Designing a minibinder for adenine phosphoribosyltransferase

A tyrosine on a loop, with a broad aromatic ring and a hydroxyl tip, is the most distinctive residue at this site on adenine phosphoribosyltransferase, an enzyme of purine salvage. The binder is a 77-residue protein with three helices. All structures here are computed, and the effects on binding are estimates that no experiment has tested.

Target sequence: MSRERLRAVRDRVRSFPDFPVPGVLFRDISPLLKDPVAFKALIDLLEDHLRASFPKVDVIAGLDSRGFLIGPPLAQRLGVGFVLIRKKGKLPGPTESISYALEYGKAELEIQSDAVEAGQKVVVVDDLLATGGTMCAACKLLARLKADILECLVVIELKGLRGAAKLEAIPFHSLLQYD

Starting binder: DRFAEKARDYQALLEEFLRKKDDLDSDDAFILIQMGRAIRRLRRRVRARGDDSEENRELMERIRELLRMLREIGEHN

A model of the two together, with the target as the first chain:
């Protein structure tokens, strides 16, 4: 993986202390998305990783809401489709849904019943992994549709929250790691 | 005291979360987890200060109460 491209991506992640509340250090990817060189480098790195890791990817699934910023460009590069996993109540038609208790609150996610077919090879994408609860719920939802989940893929991992462990046997990859 | 100000800010925020705990979502969960880390850092810094004053003992008790509030929020979900 190119060290120069990774550095270009890292240099465009901005940090805001005490946002949205005191004591939180917010990792802001807006400068990354706005810079066409850095944004291209980001999608190139994700594409290269997937092509090196998996002989076939059938579909990219993105998590509400910032996975929707990463997933479509990546799907386009791979020549595959993109599907939405949304907060419950935001998708039309027949849906599958899951309510899953987190340490605080719930994840309530849904996917359209025809979003994936049984056996399709899916990569699940989001911008950031924190505790892994939302990603874990998304994976359970895809498993109900009989998808073959190849990997959960994020731009930023907050390693101190140990979210990757919540994904159990499902492979996980992150481009940038923070504590 | 800057530490005491932070503790008061956390208390106001946690009281807000206690009022909405049946309606917490994944964004709220992320905030609460990160706030818990910040409160535990605050506890470590106040302890490391080594101050035996009555004000510092009161601050440490307030920090303990903040951590109890976090547990209460988690137990209802």
């Amino acid at each position: 993986m190119s060290r120069e491209r990774l550095r270009a991506v890292r240099d465009r992640v901005r940090s805001f202390p005490d946002f949205p509340v005191p004591g939180v250090l917010f990792r802001d990817i807006s400068p990354l998305l706005k810079d066409p060189v850095a944004f291209k480098a980001l999608i190139d790195l994700l594409e290269d990783h997937l092509r090196a890791s998996f002989p076939k990817v059938d579909v990219i699934a993105g998590l509400d809401s910032r996975g929707f910023l990463i997933g479509p460009p990546l799907a386009q590069r791979l020549g595959v489709g993109f599907v939405l996993i949304r907060k419950k109540g935001k998708l039309p038609g027949p849906t599958e849904s899951i309510s899953y208790a987190l340490e605080y609150g719930k994840a309530e996610l849904e996917i359209q019943s025809d979003a994936v077919e049984a056996g399709q090879k899916v990569v699940v994408v989001d911008d950031l992994l924190a505790t892994g609860g939302t990603m874990c719920a998304a994976c359970k939802l895809l498993a109900r549709l009989k998808a073959d989940i190849l990997e959960c893929l994020v731009v930023i991992e907050l390693k101190g929250l140990r979210g990757a462990a919540k994904l159990e046997a499902i492979p996980f990859h992150s481009l940038l790691q923070y504590d | 005291d800057r530490f005491a100000e932070k503790a008061r800010d956390y208390q106001a925020l946690l009281e807000e979360f206690l009022r909405k705990k049946d309606d917490l979502d994944s964004d709220d969960a992320f905030i609460l987890i990160q706030m818990g880390r910040a409160i535990r850092r605050l506890r470590r810094r106040v302890r490391a200060r080594g101050d035996d004053s009555e004000e510092n003992r009161e601050l440490m008790e307030r920090i303990r109460e903040l951590l109890r509030m976090l547990r209460e929020i988690g137990e209802h979900n």

Each mutant is made from and compared with the working design, the best one so far. At first this is the starting binder, which has no reliable modeled position on the target.

Problem: What does D9->E + L70->R do in the binder's first and third helices?

Solution: The mutant is predicted to bind more weakly and is dropped. One swap lengthens an acidic side chain, and the other puts a charge in place of a hydrophobic leucine. Neither design docks convincingly, so contacts cannot explain the result.

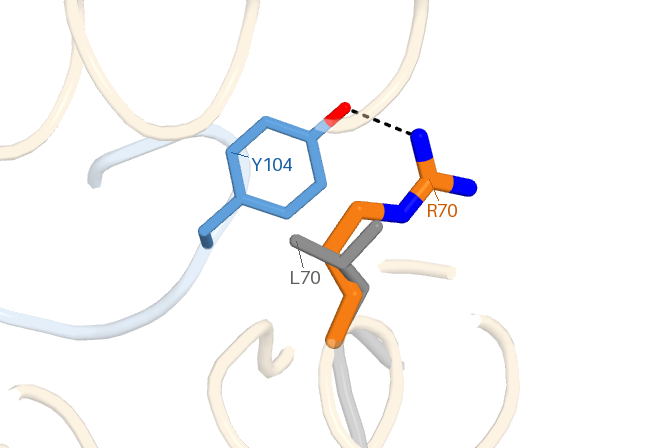
Binder swap L70->R near target Y104, with the old side chain gray, the new one orange and target residues blue. Each close-up shows one of several predicted models, with close polar atoms joined by dashes; a bond that most other predictions lack is treated as absent in the text.

Problem: How does I31->A, in the second helix, fare?

Solution: It is expected to be a weaker binder, so I31 stays. Alanine suits a helix but offers much less hydrophobic surface than isoleucine. That loss may matter, though there is no dependable pose to confirm it.

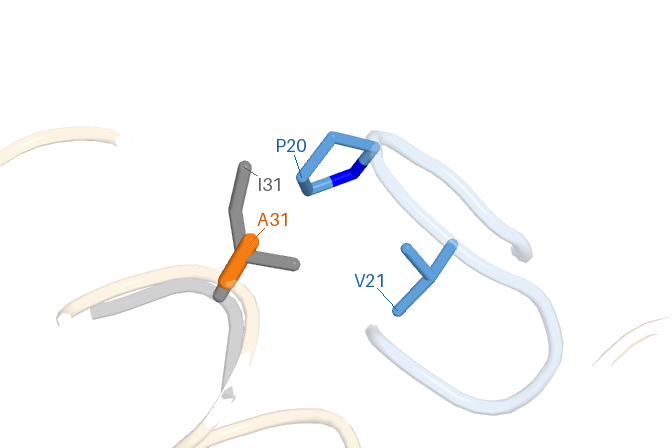
Binder swap I31->A with target P20 and V21.

Problem: What follows from R41->L + I73->L, in the second and third helices?

Solution: By the model, this mutant is less likely to bind, and it is set aside. It removes a positive charge and moves the branch point of a hydrophobic side chain. With its placement uncertain, the cause stays open.

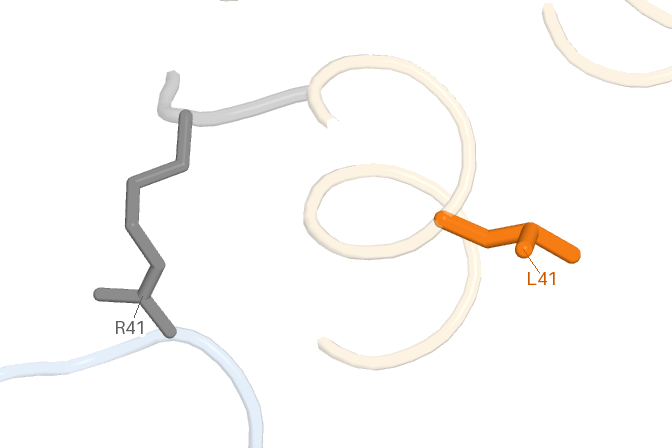
Binder swap R41->L, with no target residue near enough to draw.

Problem: What about the adjacent second-helix swaps L32->M + I33->Q?

Solution: Weaker binding is predicted, and neither is kept. Two branched hydrophobic residues give way to flexible ones, one of them polar. This could erode a packing surface, but neither design has trustworthy contacts to check.

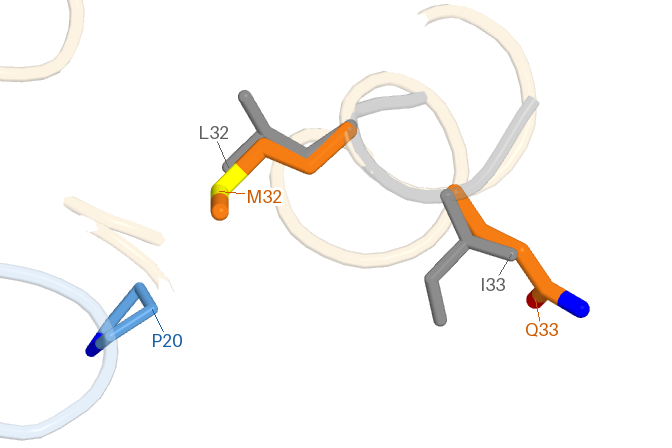
Binder swaps L32->M + I33->Q with target P20.

Problem: How does L24->F + S26->Q affect the binder where a loop enters the second helix?

Solution: The result is expected to be a weaker binder and is discarded. The loop gains an aromatic ring and the helix a longer polar side chain, while the docking remains unresolved.

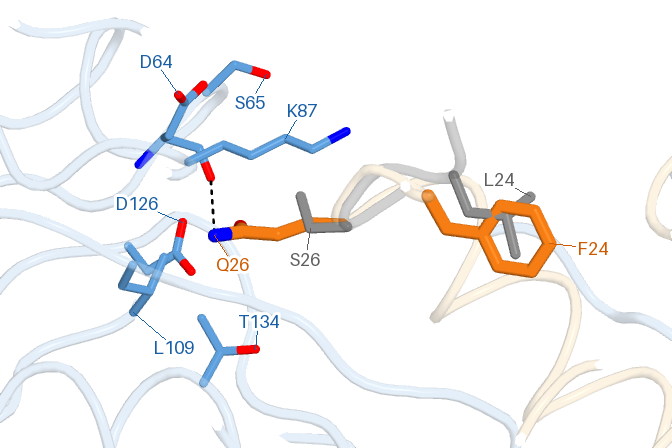
Binder swaps L24->F + S26->Q among target residues including D64, K87 and D126.

Problem: What happens with L24->Y + S26->M at the same positions?

Solution: This mutant is also predicted to bind more weakly than the working design, which stands. It pairs a hydroxyl-bearing ring with a nonpolar methionine. No settled pose shows which swap is responsible.

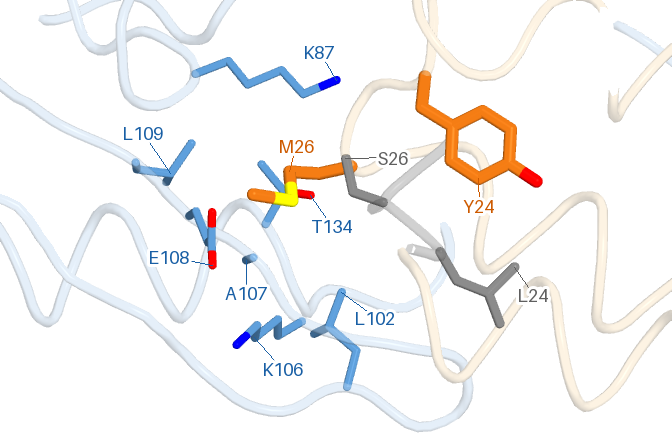
Binder swaps L24->Y + S26->M among target residues including K87, L102 and L109.

Problem: What comes of D27->E + R37->S + A38->L, all in the second helix?

Solution: Binding becomes less likely, by the model, and the swaps are left behind. An acid lengthens, a positive charge disappears and a small side chain grows, with no reliable interface to separate their effects.

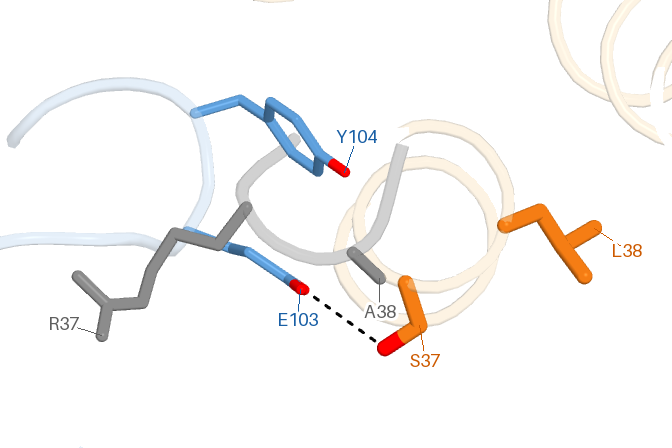
Binder swaps R37->S + A38->L with target E103 and Y104.

Problem: How does the same helix respond to D27->E + L32->I?

Solution: The mutant is expected to be a weaker binder and is not retained. Both swaps preserve chemical character while altering shape. Once more, the binder's position is too uncertain to supply a reason.

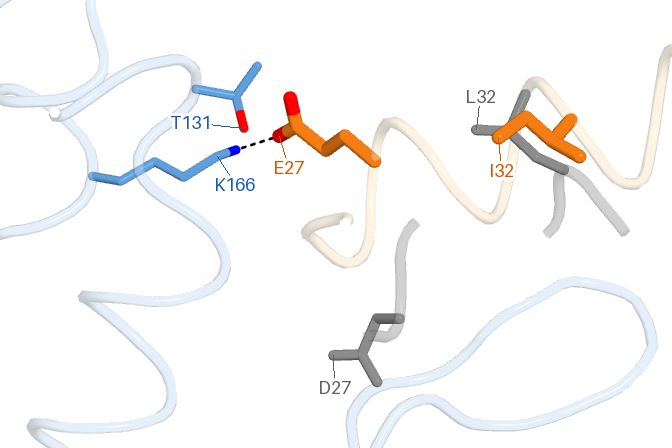
Binder swaps D27->E + L32->I with target T131 and K166.

Problem: What does the second-helix charge reversal R43->E do?

Solution: This mutant is predicted to bind more tightly and becomes the working design. The binder now takes a credible pose, yet E43 makes no consistent contact with the target. The benefit is presumably indirect: a glutamate in this arginine-rich stretch may ease repulsion and steady the helix.

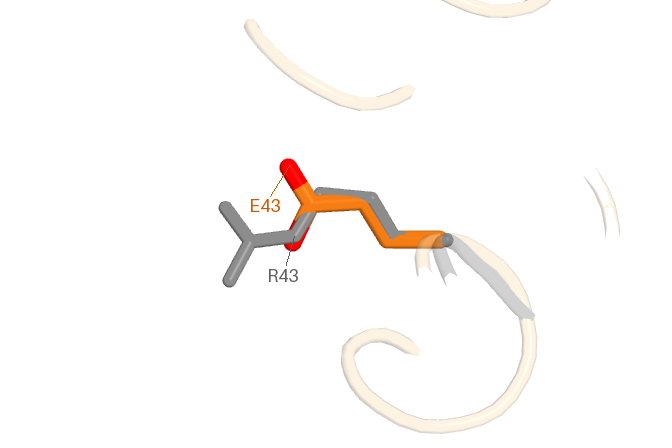
Binder swap R43->E, with no target residue near enough to draw.

Problem: What is the effect of L13->V + D23->E, in the first helix and the following loop?

Solution: The mutant is far less likely to bind, by the model, and is rejected. In the working design, L13 rests against target P20 and V21. Binder D23 forms salt bridges with target K87 and K90, and its backbone hydrogen-bonds to K87. The mutant loses its defined pose. Valine may be too short to reach the hydrophobic patch, or glutamate may misplace the charge.

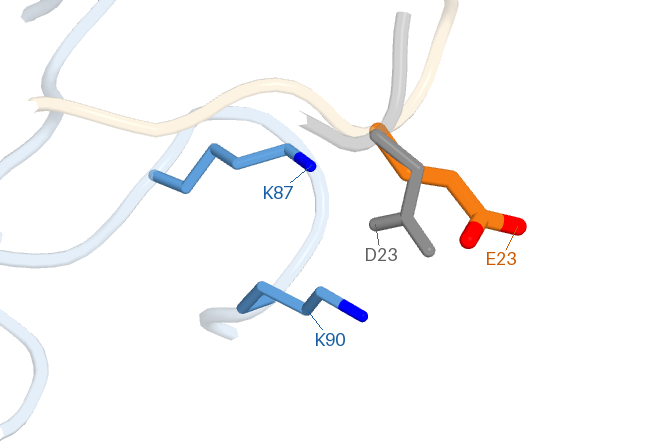
Binder swap D23->E with target K87 and K90.

Problem: How does A29->M + Q34->M + R37->H play out along the second helix?

Solution: It is predicted to bind more weakly, so the working design holds. Beforehand, binder A29 touches target L102, and binder R37 makes a salt bridge with target E103. Binder Q34 lies against target V24 and hydrogen-bonds to the backbone of L25. Afterward, no clear pose remains. Methionine cannot reproduce glutamine's hydrogen bond, and histidine is shorter than arginine and mostly uncharged, so lost polar pairing is a plausible cause.

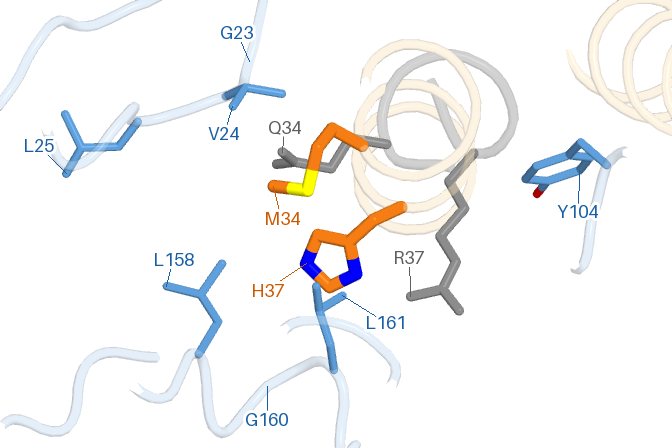
Binder swaps Q34->M + R37->H with target residues including V24, L25 and Y104.

Problem: What does S26->K + A29->I do near the start of the second helix?

Solution: This mutant is expected to be a stronger binder, and both swaps carry forward. Binder S26 hydrogen-bonds to the backbone of target D64, whereas K26 forms salt bridges with target D126 and D127. Binder I29 meets target L102, as alanine does. Elsewhere, binder D23 gives up its backbone hydrogen bond to target K87 and its salt bridge with K90. Lysine's reach toward the acidic pair may outweigh these losses, though the bulkier isoleucine could also contribute.

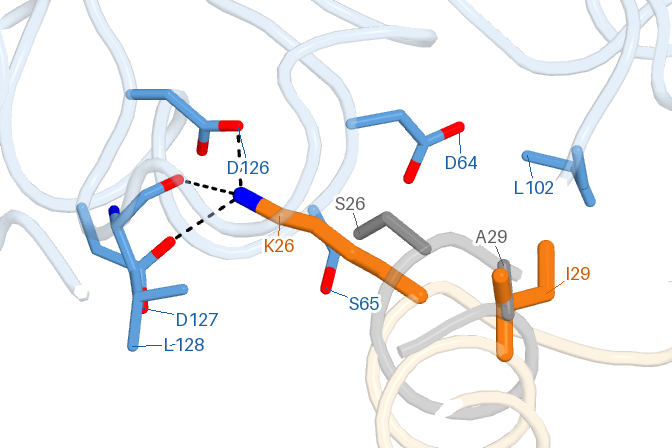
Binder swaps S26->K + A29->I with target residues including D64, L102, D126 and D127.

Problem: What results from F30->I + G74->R, in the second and third helices?

Solution: The mutant is predicted to bind far more tightly and takes over as the working design. Binder I30 keeps phenylalanine's contacts with target A130 and L158. At position 74, a backbone-to-backbone hydrogen bond with target K106 gives way to an arginine that lies against target Y104 and hydrogen-bonds to it. Binder I33 also gains contact with target L161. Arginine suits both the ring and the hydroxyl of a tyrosine, and the smaller I30 may let the helix settle, but their shares of the gain are unknown.

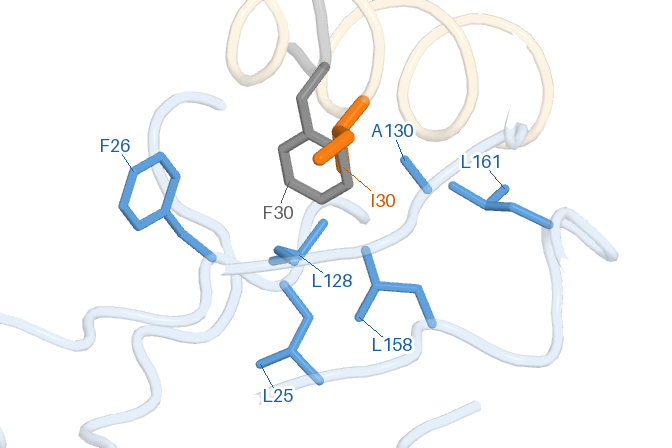
Binder swap F30->I with target residues including A130, L158 and L161.

Problem: How does K6->Y + I73->L, in the first and third helices, compare?

Solution: It is less likely to bind, by the model, and is dropped. Binder Y6 sits against target P22, as lysine does. Binder I73 packs against target Y104, but L73 only grazes G105. Binder I33 and R74 also lose their packing with Y104. New contacts join binder A38, R71 and R74 to target G23, Y104 and G105, respectively. The rearranged grip on the tyrosine may account for the setback.

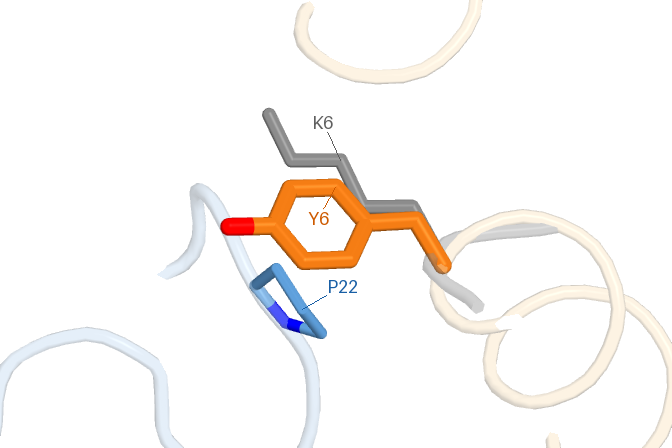
Binder swap K6->Y with target P22.

Problem: What about D9->Q + F17->Y + I73->L, in those same two helices?

Solution: Tighter binding is predicted, and all three swaps are kept. Binder Q9 contacts target P22, as aspartate does, and position 17 has no lasting target contact before or after. Here L73 preserves the packing with target Y104, so leucine is workable in this context. Binder I31 gains contact with target V24, while binder D23 loses its salt bridge with target K87. A neutral amide may suit the nonpolar proline better than a charge, but that swap is never tested alone.

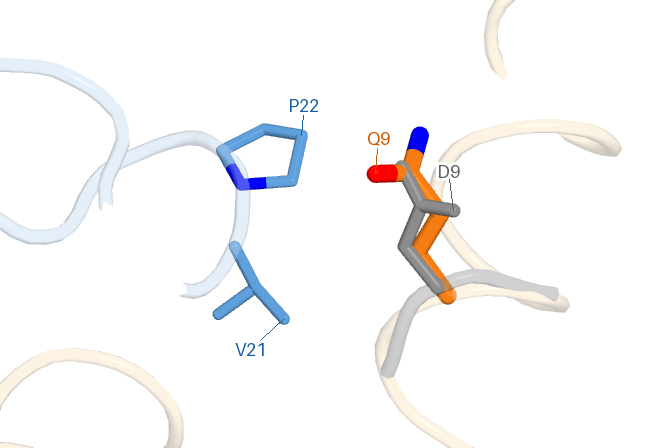
Binder swap D9->Q with target V21 and P22.

Problem: What does E16->R + K21->G + L24->F do to the first helix and its adjoining loop?

Solution: Predicted binding is about the same, and the working design stays. Positions 16 and 21 have no regular target partner in either design. Binder F24 reaches target Y104, which leucine does not, while binder I31 loses contact with target V24. The gain and loss may cancel.

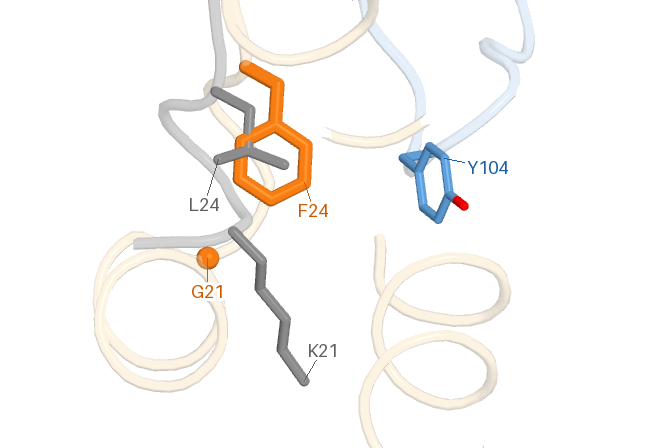
Binder swaps K21->G + L24->F with target Y104.

The best design overall carries D9->Q + F17->Y + S26->K + A29->I + F30->I + R43->E + I73->L + G74->R. It has a confidently modeled interface and is expected to be a far stronger binder than the start.

Final binder: DRFAEKARQYQALLEEYLRKKDDLDKDDIIILIQMGRAIRRLERRVRARGDDSEENRELMERIRELLRMLRELREHN

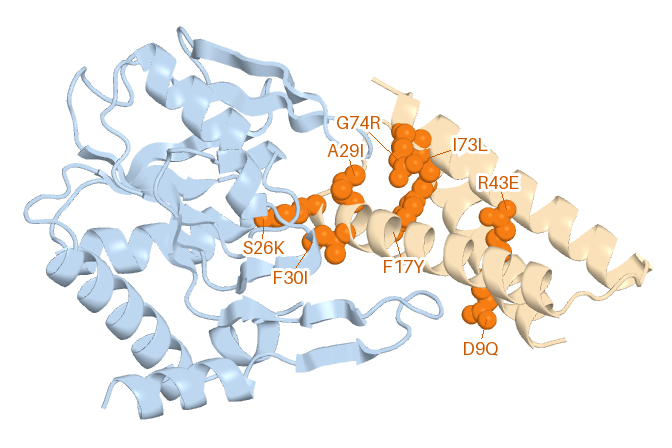
The final complex, with the target pale blue, the binder pale orange and side chains that differ from the start as orange spheres.

The predictions favor a binder that surrounds target Y104 with hydrophobic side chains, here I29, L32, I33, L70 and L73, and adds an arginine at 74 for packing and hydrogen bonding. Nearby, binder I30 covers target A130 and L158, and binder I33 extends to target L161. The target stretch from P20 to F26 takes largely nonpolar contact from binder Y10, L13, I31 and M35, with binder K6 and Q9 lying against its P22.

The favored polar residues have specific partners. Binder K26 supplies a long, positive side chain for target D126 and D127, and binder D27 an acid for target R66. Binder Y10 and Q34 hydrogen-bond to the target backbone at P22 and L25. Away from these contacts, glutamate is preferred to arginine at binder position 43.

The predictions argue against trimming binder I31 to alanine. More tentatively, because these swaps come in groups, they discourage shortening L13, replacing the amide of Q34, and putting polar or charged residues at 33 or 70, where the final binder presents hydrophobic surface to the target's tyrosine.